# Fitting a minibinder to an Algoriphagus DUF6933 protein

The target was a DUF6933 domain-containing protein from Algoriphagus, possibly a single domain of it. Its site combined an aromatic-rich helix with a neighboring acidic stretch and loops.

Target sequence: MTLSLYSSKKLLPHLGKKFVSENPEVDPNSVHPIYCWYADVYFLNRAKYLIICNEVSRFSLCLGPYKVDPKANFMNHFKKVLEEKLKEILPDYMDYFKSINGYGRLTQTHRGAMANLSRLKIDLDYSKSYYLAFENRQLDLPLDFEDQAETFTTRNGEKGYFRPAENFVRRWNDFKSEQMG

Starting minibinder, 65 residues: MEELIEALRAVIERGRKEDIEKLIEAVMKSTVLTGFEKGRIVAKAQNLPDKKYLKERLEILEILQ

This is the structural model for those sequences.
Amino acid sequence: MTLSLYSSKKLLPHLGKKFVSENPEVDPNSVHPIYCWYADVYFLNRAKYLIICNEVSRFSLCLGPYKVDPKANFMNHFKKVLEEKLKEILPDYMDYFKSINGYGRLTQTHRGAMANLSRLKIDLDYSKSYYLAFENRQLDLPLDFEDQAETFTTRNGEKGYFRPAENFVRRWNDFKSEQMG
Amino acid sequence: MEELIEALRAVIERGRKEDIEKLIEAVMKSTVLTGFEKGRIVAKAQNLPDKKYLKERLEILEILQ
């Protein structure tokens, strides 16, 4: 499987030429959505943070801080952070990473994933204001993102409310069942 | 959790300044809300309450009860 990333137009210049040259463009139909991630940038206190969202689950990560543009080996860094996070929520997380044999670049946007990233950025702004006004502290990224991004969500055509981490686990189990069938 | 649910109902039904202040206090005390949930509820309740959003949050909390 190819671990695949879409960069928003706002983020892409900050990832630089090596992100484009080192990560071949992938056909979205050749990669299962559980391996597809969508990224945007959030600015806080003169640093850059990347907000990265899974296509099918809305499970999301925050990377940073970056005072300058992210480093040339970004996909390796992303994979490492993802491994640390999936270890916390997924008993068989190693199977996700054992299947990765390369990195790829998605060039087509995904409306639902990008809408979710926009909502997460608005929520970061609300949390920043709330913590300053009512808890007398500053927002501390990326640490605060992990707790805060696990807000109950809905999706079009789906019943019920799910936390994104639970939805990732469910979608991963569905994917594993499809591979065995 | 009961205090938070009652405070949400009061803001939705009446939405006076004292109702909003009680909601903020209940939000601050909550151990079941994430920081995004706390920030969003407070932002949506202050000034002119967003009743559509607050009703959605109330529904979620009632399901969790």

All complexes were modeled, so structures and binding outcomes are predictions, not measurements. Each round made substitutions in the template, the best binder so far, and was compared with it.

## Helices 3 and 4

Round 1 changed phenylalanine 36 to methionine, arginine 40 to glutamate and isoleucine 60 to arginine, and scored far below the template. No reliable pose emerged. The binder's Phe36 had rested against target Leu120, Leu124 and Phe145, Arg40 had paired with target Asp123, and Ile60 had touched target Phe152 and Tyr161. Either new charge could have disrupted these contacts.

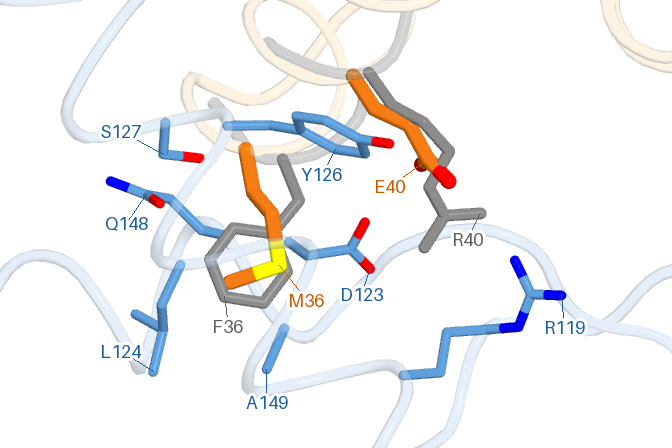
Phenylalanine 36 to methionine and arginine 40 to glutamate, overlaid on the earlier pose near Asp123 and Leu124, with old side chains gray, new ones orange and target residues blue. These views use one predicted model apiece and draw its polar contacts as dashes; only those that persist from model to model count as bonds in the text.

In round 2, isoleucine 60 to valine raised predicted affinity, giving a new template. The smaller side chain still met target Phe152 and Tyr161. Elsewhere, binder Gly35 gained a backbone hydrogen bond to target Asp147 and binder Thr34 left target Gln148, so the benefit may have come from a shift in seating.

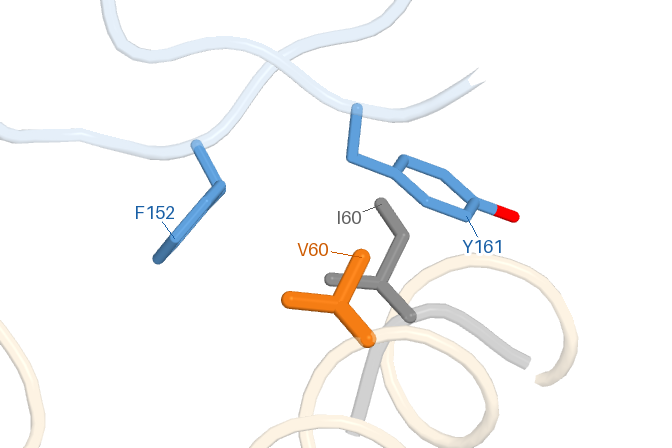
Isoleucine 60 to valine, beside target Phe152 and Tyr161.

Round 3 combined glycine 35 to proline, glutamate 56 to aspartate and valine 60 to phenylalanine. Predicted affinity fell sharply, and placement became uncertain. Proline lacks an amide hydrogen, which may have cost the bond to target Asp147, while phenylalanine may have crowded target Phe152. Binder Glu56 had only grazed the target.

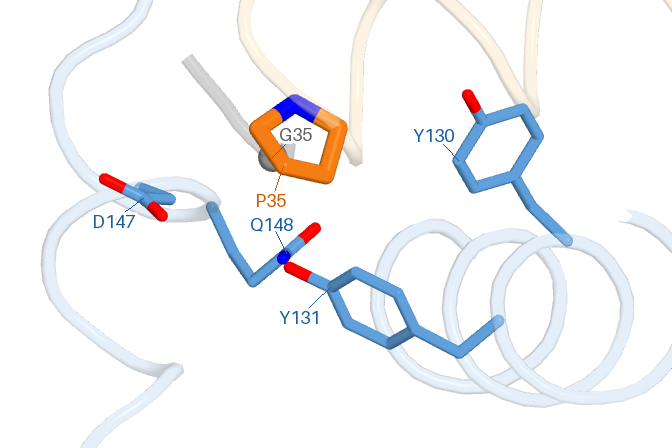
Glycine 35 to proline, near target Tyr131, Asp147 and Gln148.

With glutamate 37 to tyrosine, round 4 was predicted to bind much more weakly. The side chain exchanged target Thr151 for Glu150, packing against it and hydrogen bonding to its backbone. However, binder Thr34, Gly35 and Glu59 lost hydrogen bonds, suggesting that the ring unsettled the wider interface.

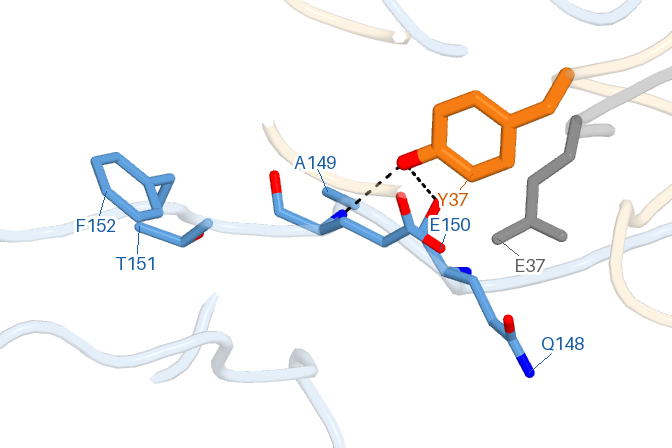
Glutamate 37 to tyrosine, near target Glu150 and Thr151.

Round 5 changed glycine 35 to methionine, phenylalanine 36 to leucine and valine 60 back to isoleucine. It scored above the template and replaced it. Where glycine had no side chain, Met35 reached target Leu124, Ser127, Tyr131, Leu139, Asp144 and Phe145. Binder Leu36 gave up target Phe145 but kept Asp123, Leu124 and Gln148, while binder Ile60 met target Thr151 and Tyr161. Filling a largely hydrophobic pocket plausibly helped, though no substitution was isolated.

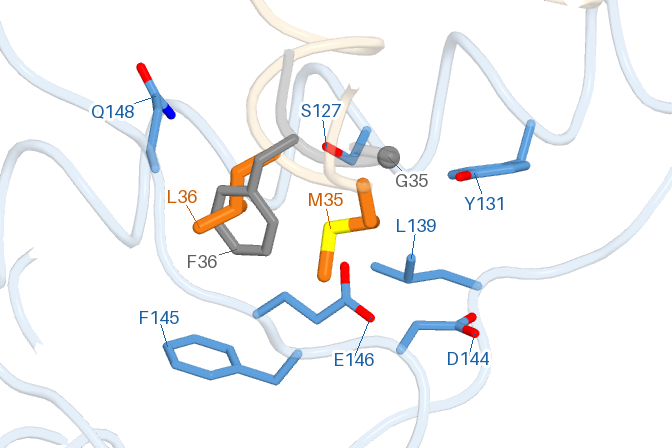
Glycine 35 to methionine and phenylalanine 36 to leucine, near target Tyr131, Leu139 and Phe145.

Leucine 36 to glutamate, glycine 39 to alanine and leucine 64 to glutamate made round 6 far less likely to bind, by the model. It found no dependable pose. Acids replaced the leucines touching target Leu124 and Tyr161, and the first also faced probable repulsion from target Asp123. Binder Gly39, skimming target Ser127, may have had little room to grow.

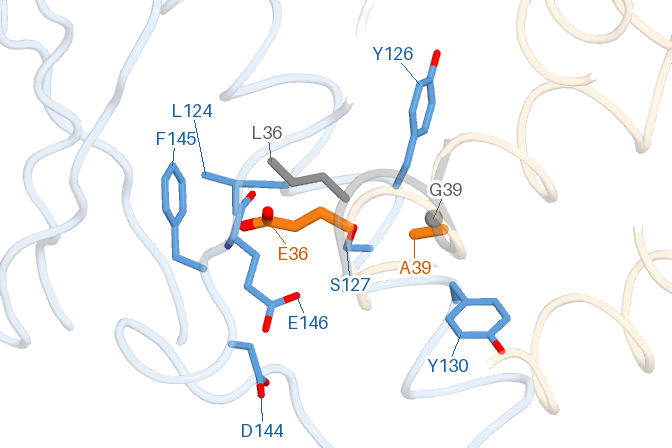
Leucine 36 to glutamate and glycine 39 to alanine, overlaid on the earlier pose near target Leu124, Ser127 and Tyr130.

## The target loops around Thr151 and Tyr161

Round 7 introduced glutamate 37 to arginine, isoleucine 63 to serine and leucine 64 to valine, and predicted affinity was much lower. In this template, Glu37 had formed a salt bridge with target Arg163 and a hydrogen bond to the target's Ala149 backbone. Arginine made neither, merely brushing target Asp147. The smaller residues at 63 and 64 both lost hold of target Tyr161.

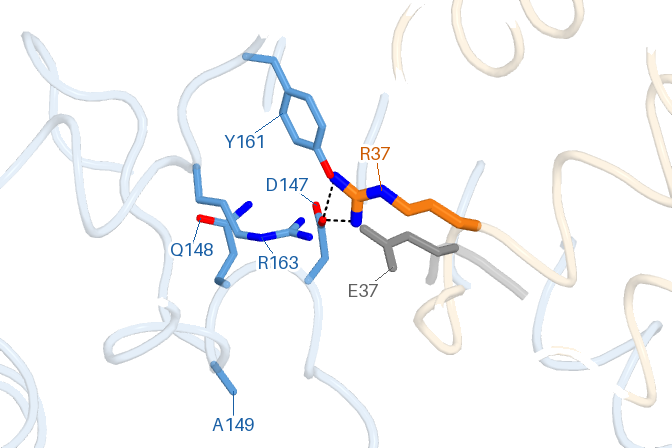
Glutamate 37 to arginine, near target Asp147, Ala149 and Arg163.

Round 8, with glutamate 37 to isoleucine, arginine 57 to methionine and glutamate 59 to leucine, scored far below the template. Its pose was unresolved. The nonpolar replacements could not reproduce salt bridges to target Arg163 and Lys159, or binder Arg57's hydrogen bond to the target's Ala149 backbone.

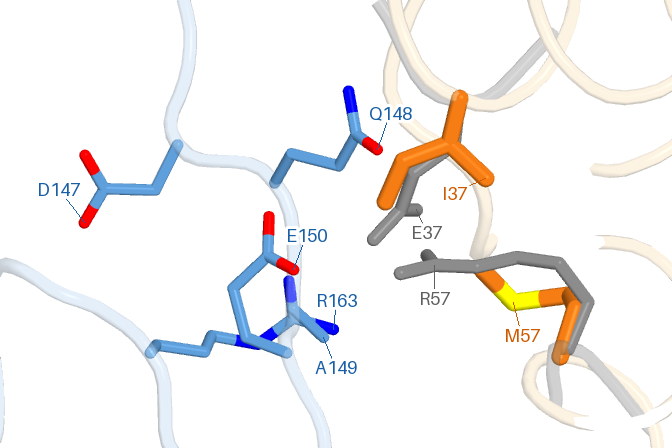
Glutamate 37 to isoleucine and arginine 57 to methionine, overlaid on the earlier pose near target Ala149 and Arg163.

Round 9 tested glutamate 59 to leucine alone, and predicted affinity dropped steeply. The model could not place the binder with confidence. Glu59 had paired with target Lys159 here and hydrogen bonded to target Tyr161 earlier, so this position probably needed a polar partner for that loop.

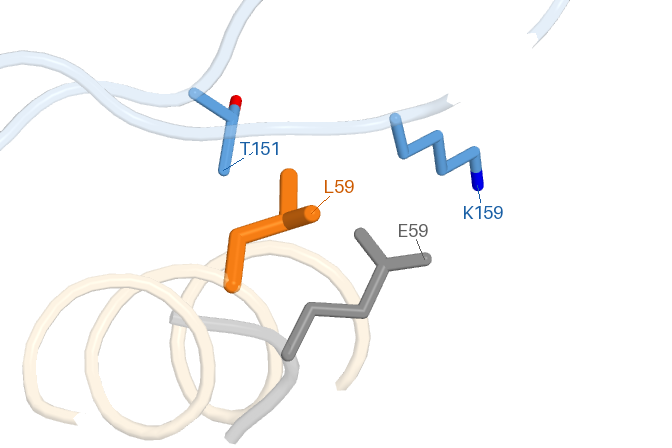
Glutamate 59 to leucine, overlaid on the earlier pose near target Thr151 and Lys159.

## Helix 2 and the contacts across the site

In round 10, isoleucine 24 to threonine, glutamate 37 to aspartate and glycine 39 to valine gave much lower predicted affinity. No convincing complex formed. Threonine offered less nonpolar surface to target Phe134, aspartate shortened the reach toward target Arg163, and valine added bulk beside target Ser127. Any could have contributed.

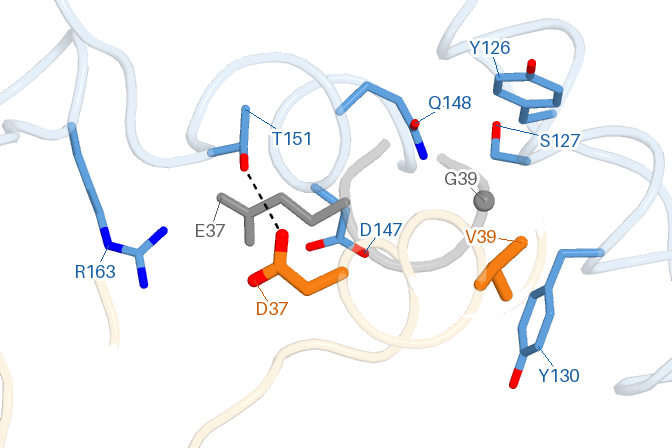
Glutamate 37 to aspartate and glycine 39 to valine, near target Ser127, Tyr130 and Arg163.

Isoleucine 24 to aspartate, alone in round 11, was predicted to bind far more weakly. The contact with target Phe134 disappeared, and binder Leu36 also lost target Leu124. A short acid was apparently a poor substitute for a hydrocarbon against an aromatic ring.

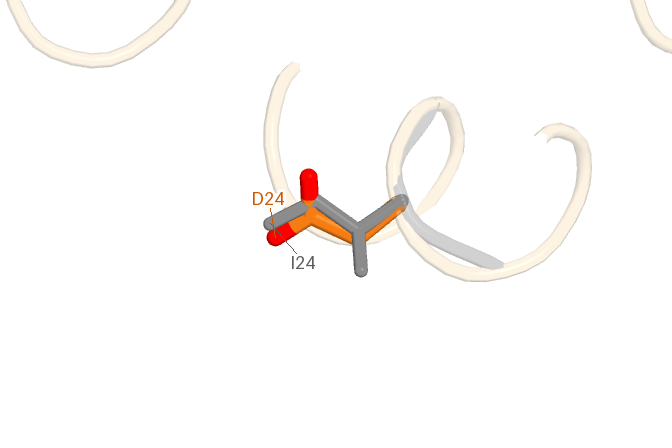
Isoleucine 24 to aspartate, with the old binder overlaid on the new pose and no target residue close enough to draw.

Round 12 changed methionine 28 to asparagine, arginine 57 to threonine and isoleucine 63 to serine, and scored far lower. Asn28 kept target Phe134 and hydrogen bonded to target Tyr130, but Thr57 and Ser63 made no lasting contact. Binder Met35 also shifted from target Ser127 toward Tyr130 and Glu135. The new hydrogen bond apparently could not offset the losses.

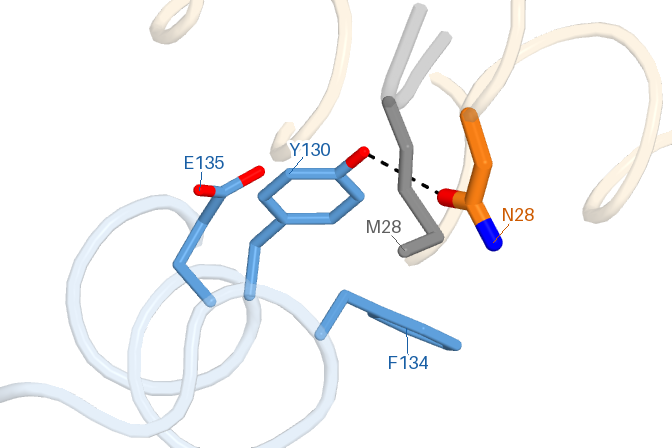
Methionine 28 to asparagine, beside target Tyr130, Phe134 and Glu135.

Round 13 combined isoleucine 24 to tyrosine, glutamate 37 to aspartate and alanine 43 to valine. By the model, it was much less likely to bind, and its position was uncertain. Larger side chains may have crowded target Phe134 and Tyr126, which binder Ile24 and Ala43 had respectively touched, but the shortened acid was another suspect.

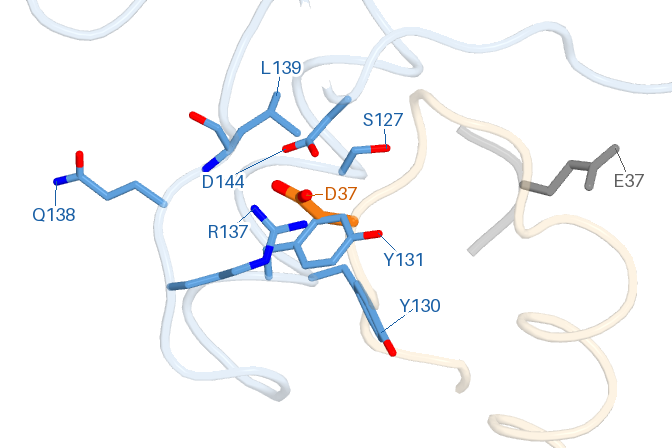
Glutamate 37 to aspartate, overlaid on the earlier pose near target Tyr131, Leu139 and Asp144.

Predicted affinity fell heavily in round 14, after glutamate 37 to aspartate, tyrosine 53 to arginine and glutamate 59 to arginine. No trustworthy pose was found. Arg59 put a positive charge where the binder had paired with target Lys159, whereas binder Tyr53 had scarcely reached target Gln148. Aspartate's own effect remained unclear.

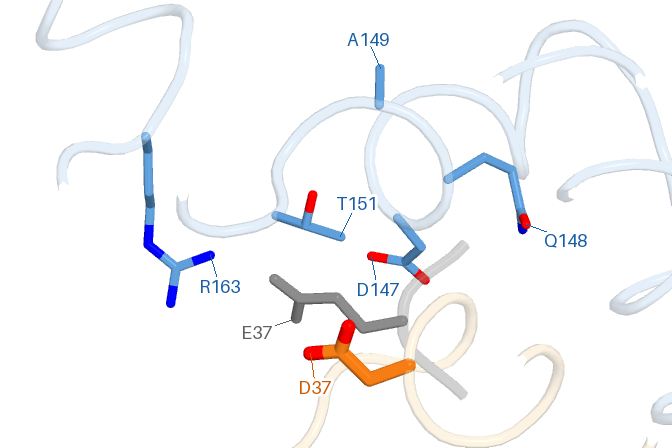
Glutamate 37 to aspartate, near target Ala149, Thr151 and Arg163.

Round 15 changed methionine 28 to arginine, lysine 44 to glutamine and leucine 48 to alanine. Predicted affinity rose, and this became the template. Arg28 traded packing against target Tyr130 and Phe134 for a backbone hydrogen bond to Tyr130 and contact with target Glu135, whose charge may suit arginine. Binder position 44 still only grazed target Tyr126, and 48 made no sustained contact, although neither could be excluded as a contributor.

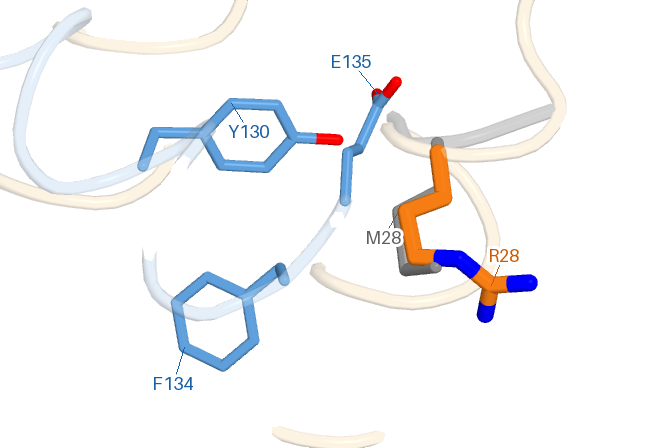
Methionine 28 to arginine, beside target Tyr130, Phe134 and Glu135.

## The start of helix 3

Methionine 35 to lysine left round 16 scoring far below the template, without a credible pose. Although similar in length, lysine would bring a charge among target Leu124, Tyr131, Leu139 and Phe145. Nearby target Asp144 apparently could not compensate.

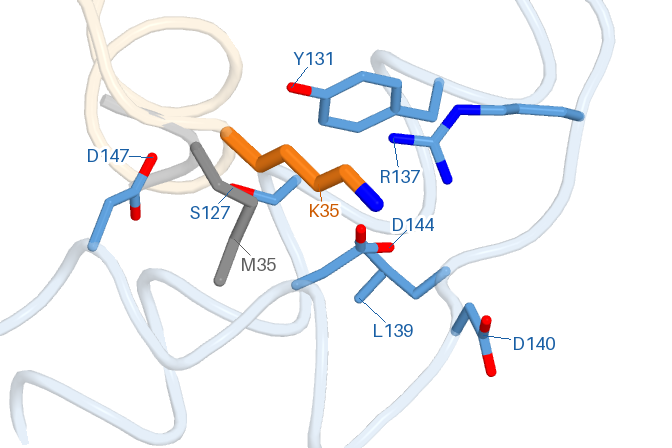
Methionine 35 to lysine, overlaid on the earlier pose near target Tyr131, Leu139 and Asp144.

Round 17 made leucine 36 to asparagine, glutamine 44 to isoleucine and glutamate 56 to lysine, and was predicted to bind much more weakly. The complex was poorly defined. Since binder positions 44 and 56 had been peripheral, losing nonpolar contact with target Leu124 at position 36 was a plausible cause.

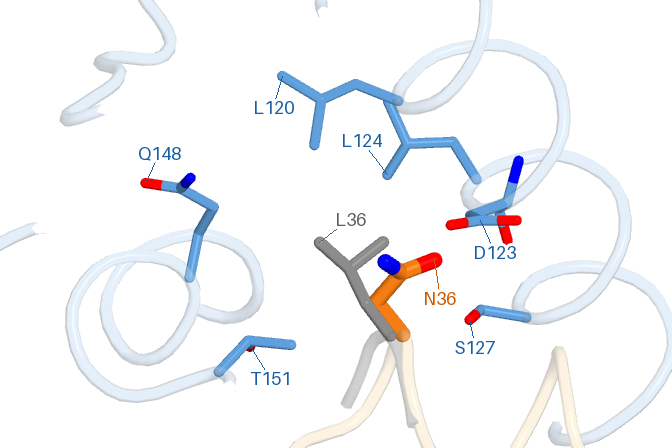
Leucine 36 to asparagine, overlaid on the earlier pose near target Asp123, Leu124 and Gln148.

In round 18, glutamate 37 to threonine sharply lowered predicted affinity and yielded no reliable placement. In this template Glu37 had only packed against target Thr151, which hardly explained so large an effect. Across the variants, its length and charge together seemed to matter.

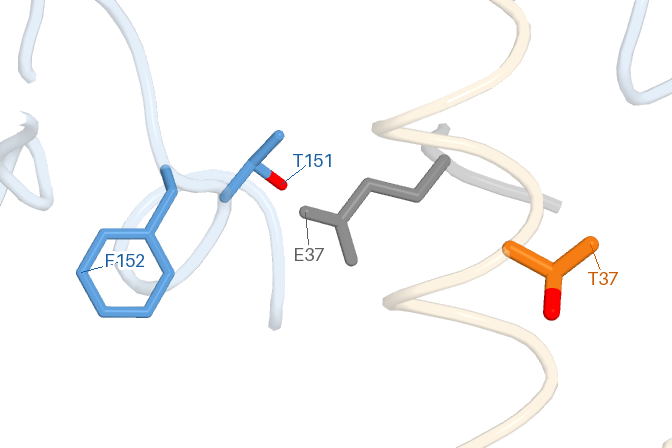
Glutamate 37 to threonine, overlaid on the earlier pose near target Thr151 and Phe152.

## The whole interface

The best design came from round 15 and scored far above the start, with a confidently predicted interface. It carried Arg28, Met35, Leu36, Gln44 and Ala48, with position 60 back at isoleucine.

Final sequence: MEELIEALRAVIERGRKEDIEKLIEAVRKSTVLTMLEKGRIVAQAQNAPDKKYLKERLEILEILQ

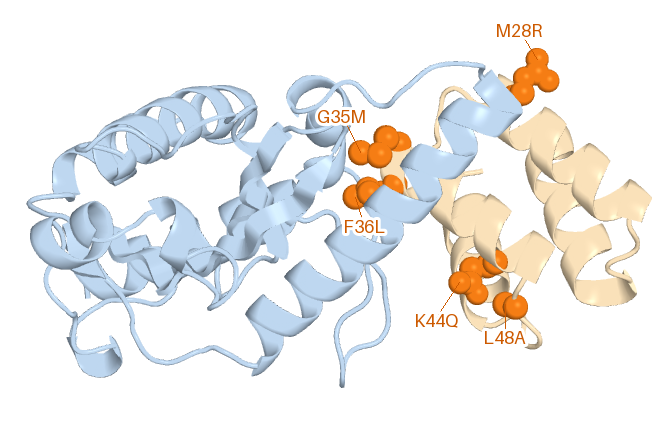
The final complex, with the target pale blue, the binder pale orange and side chains differing from the start as orange spheres.

The predictions favored nonpolar binder residues in three places: Met35 and Leu36 around target Leu124, Ile24 with Val27 and Val42 against target Tyr130 and Phe134, and Ile60, Ile63 and Leu64 against target Phe152 and Tyr161. Around these, they favored glutamates at binder positions 37 and 59, facing the target's loops. The best model also set binder Arg40 against target Asp123, Arg28 and Lys38 beside target Glu135, and Arg57 against the target's Phe152 backbone.

The clearest things to avoid were aspartate at 24, lysine at 35, leucine at 59 and tyrosine or threonine at 37. On evidence from combined substitutions only, the predictions also favored keeping Gly39 small, position 36 nonpolar and the side chains at 57 and 63 long enough to reach the target.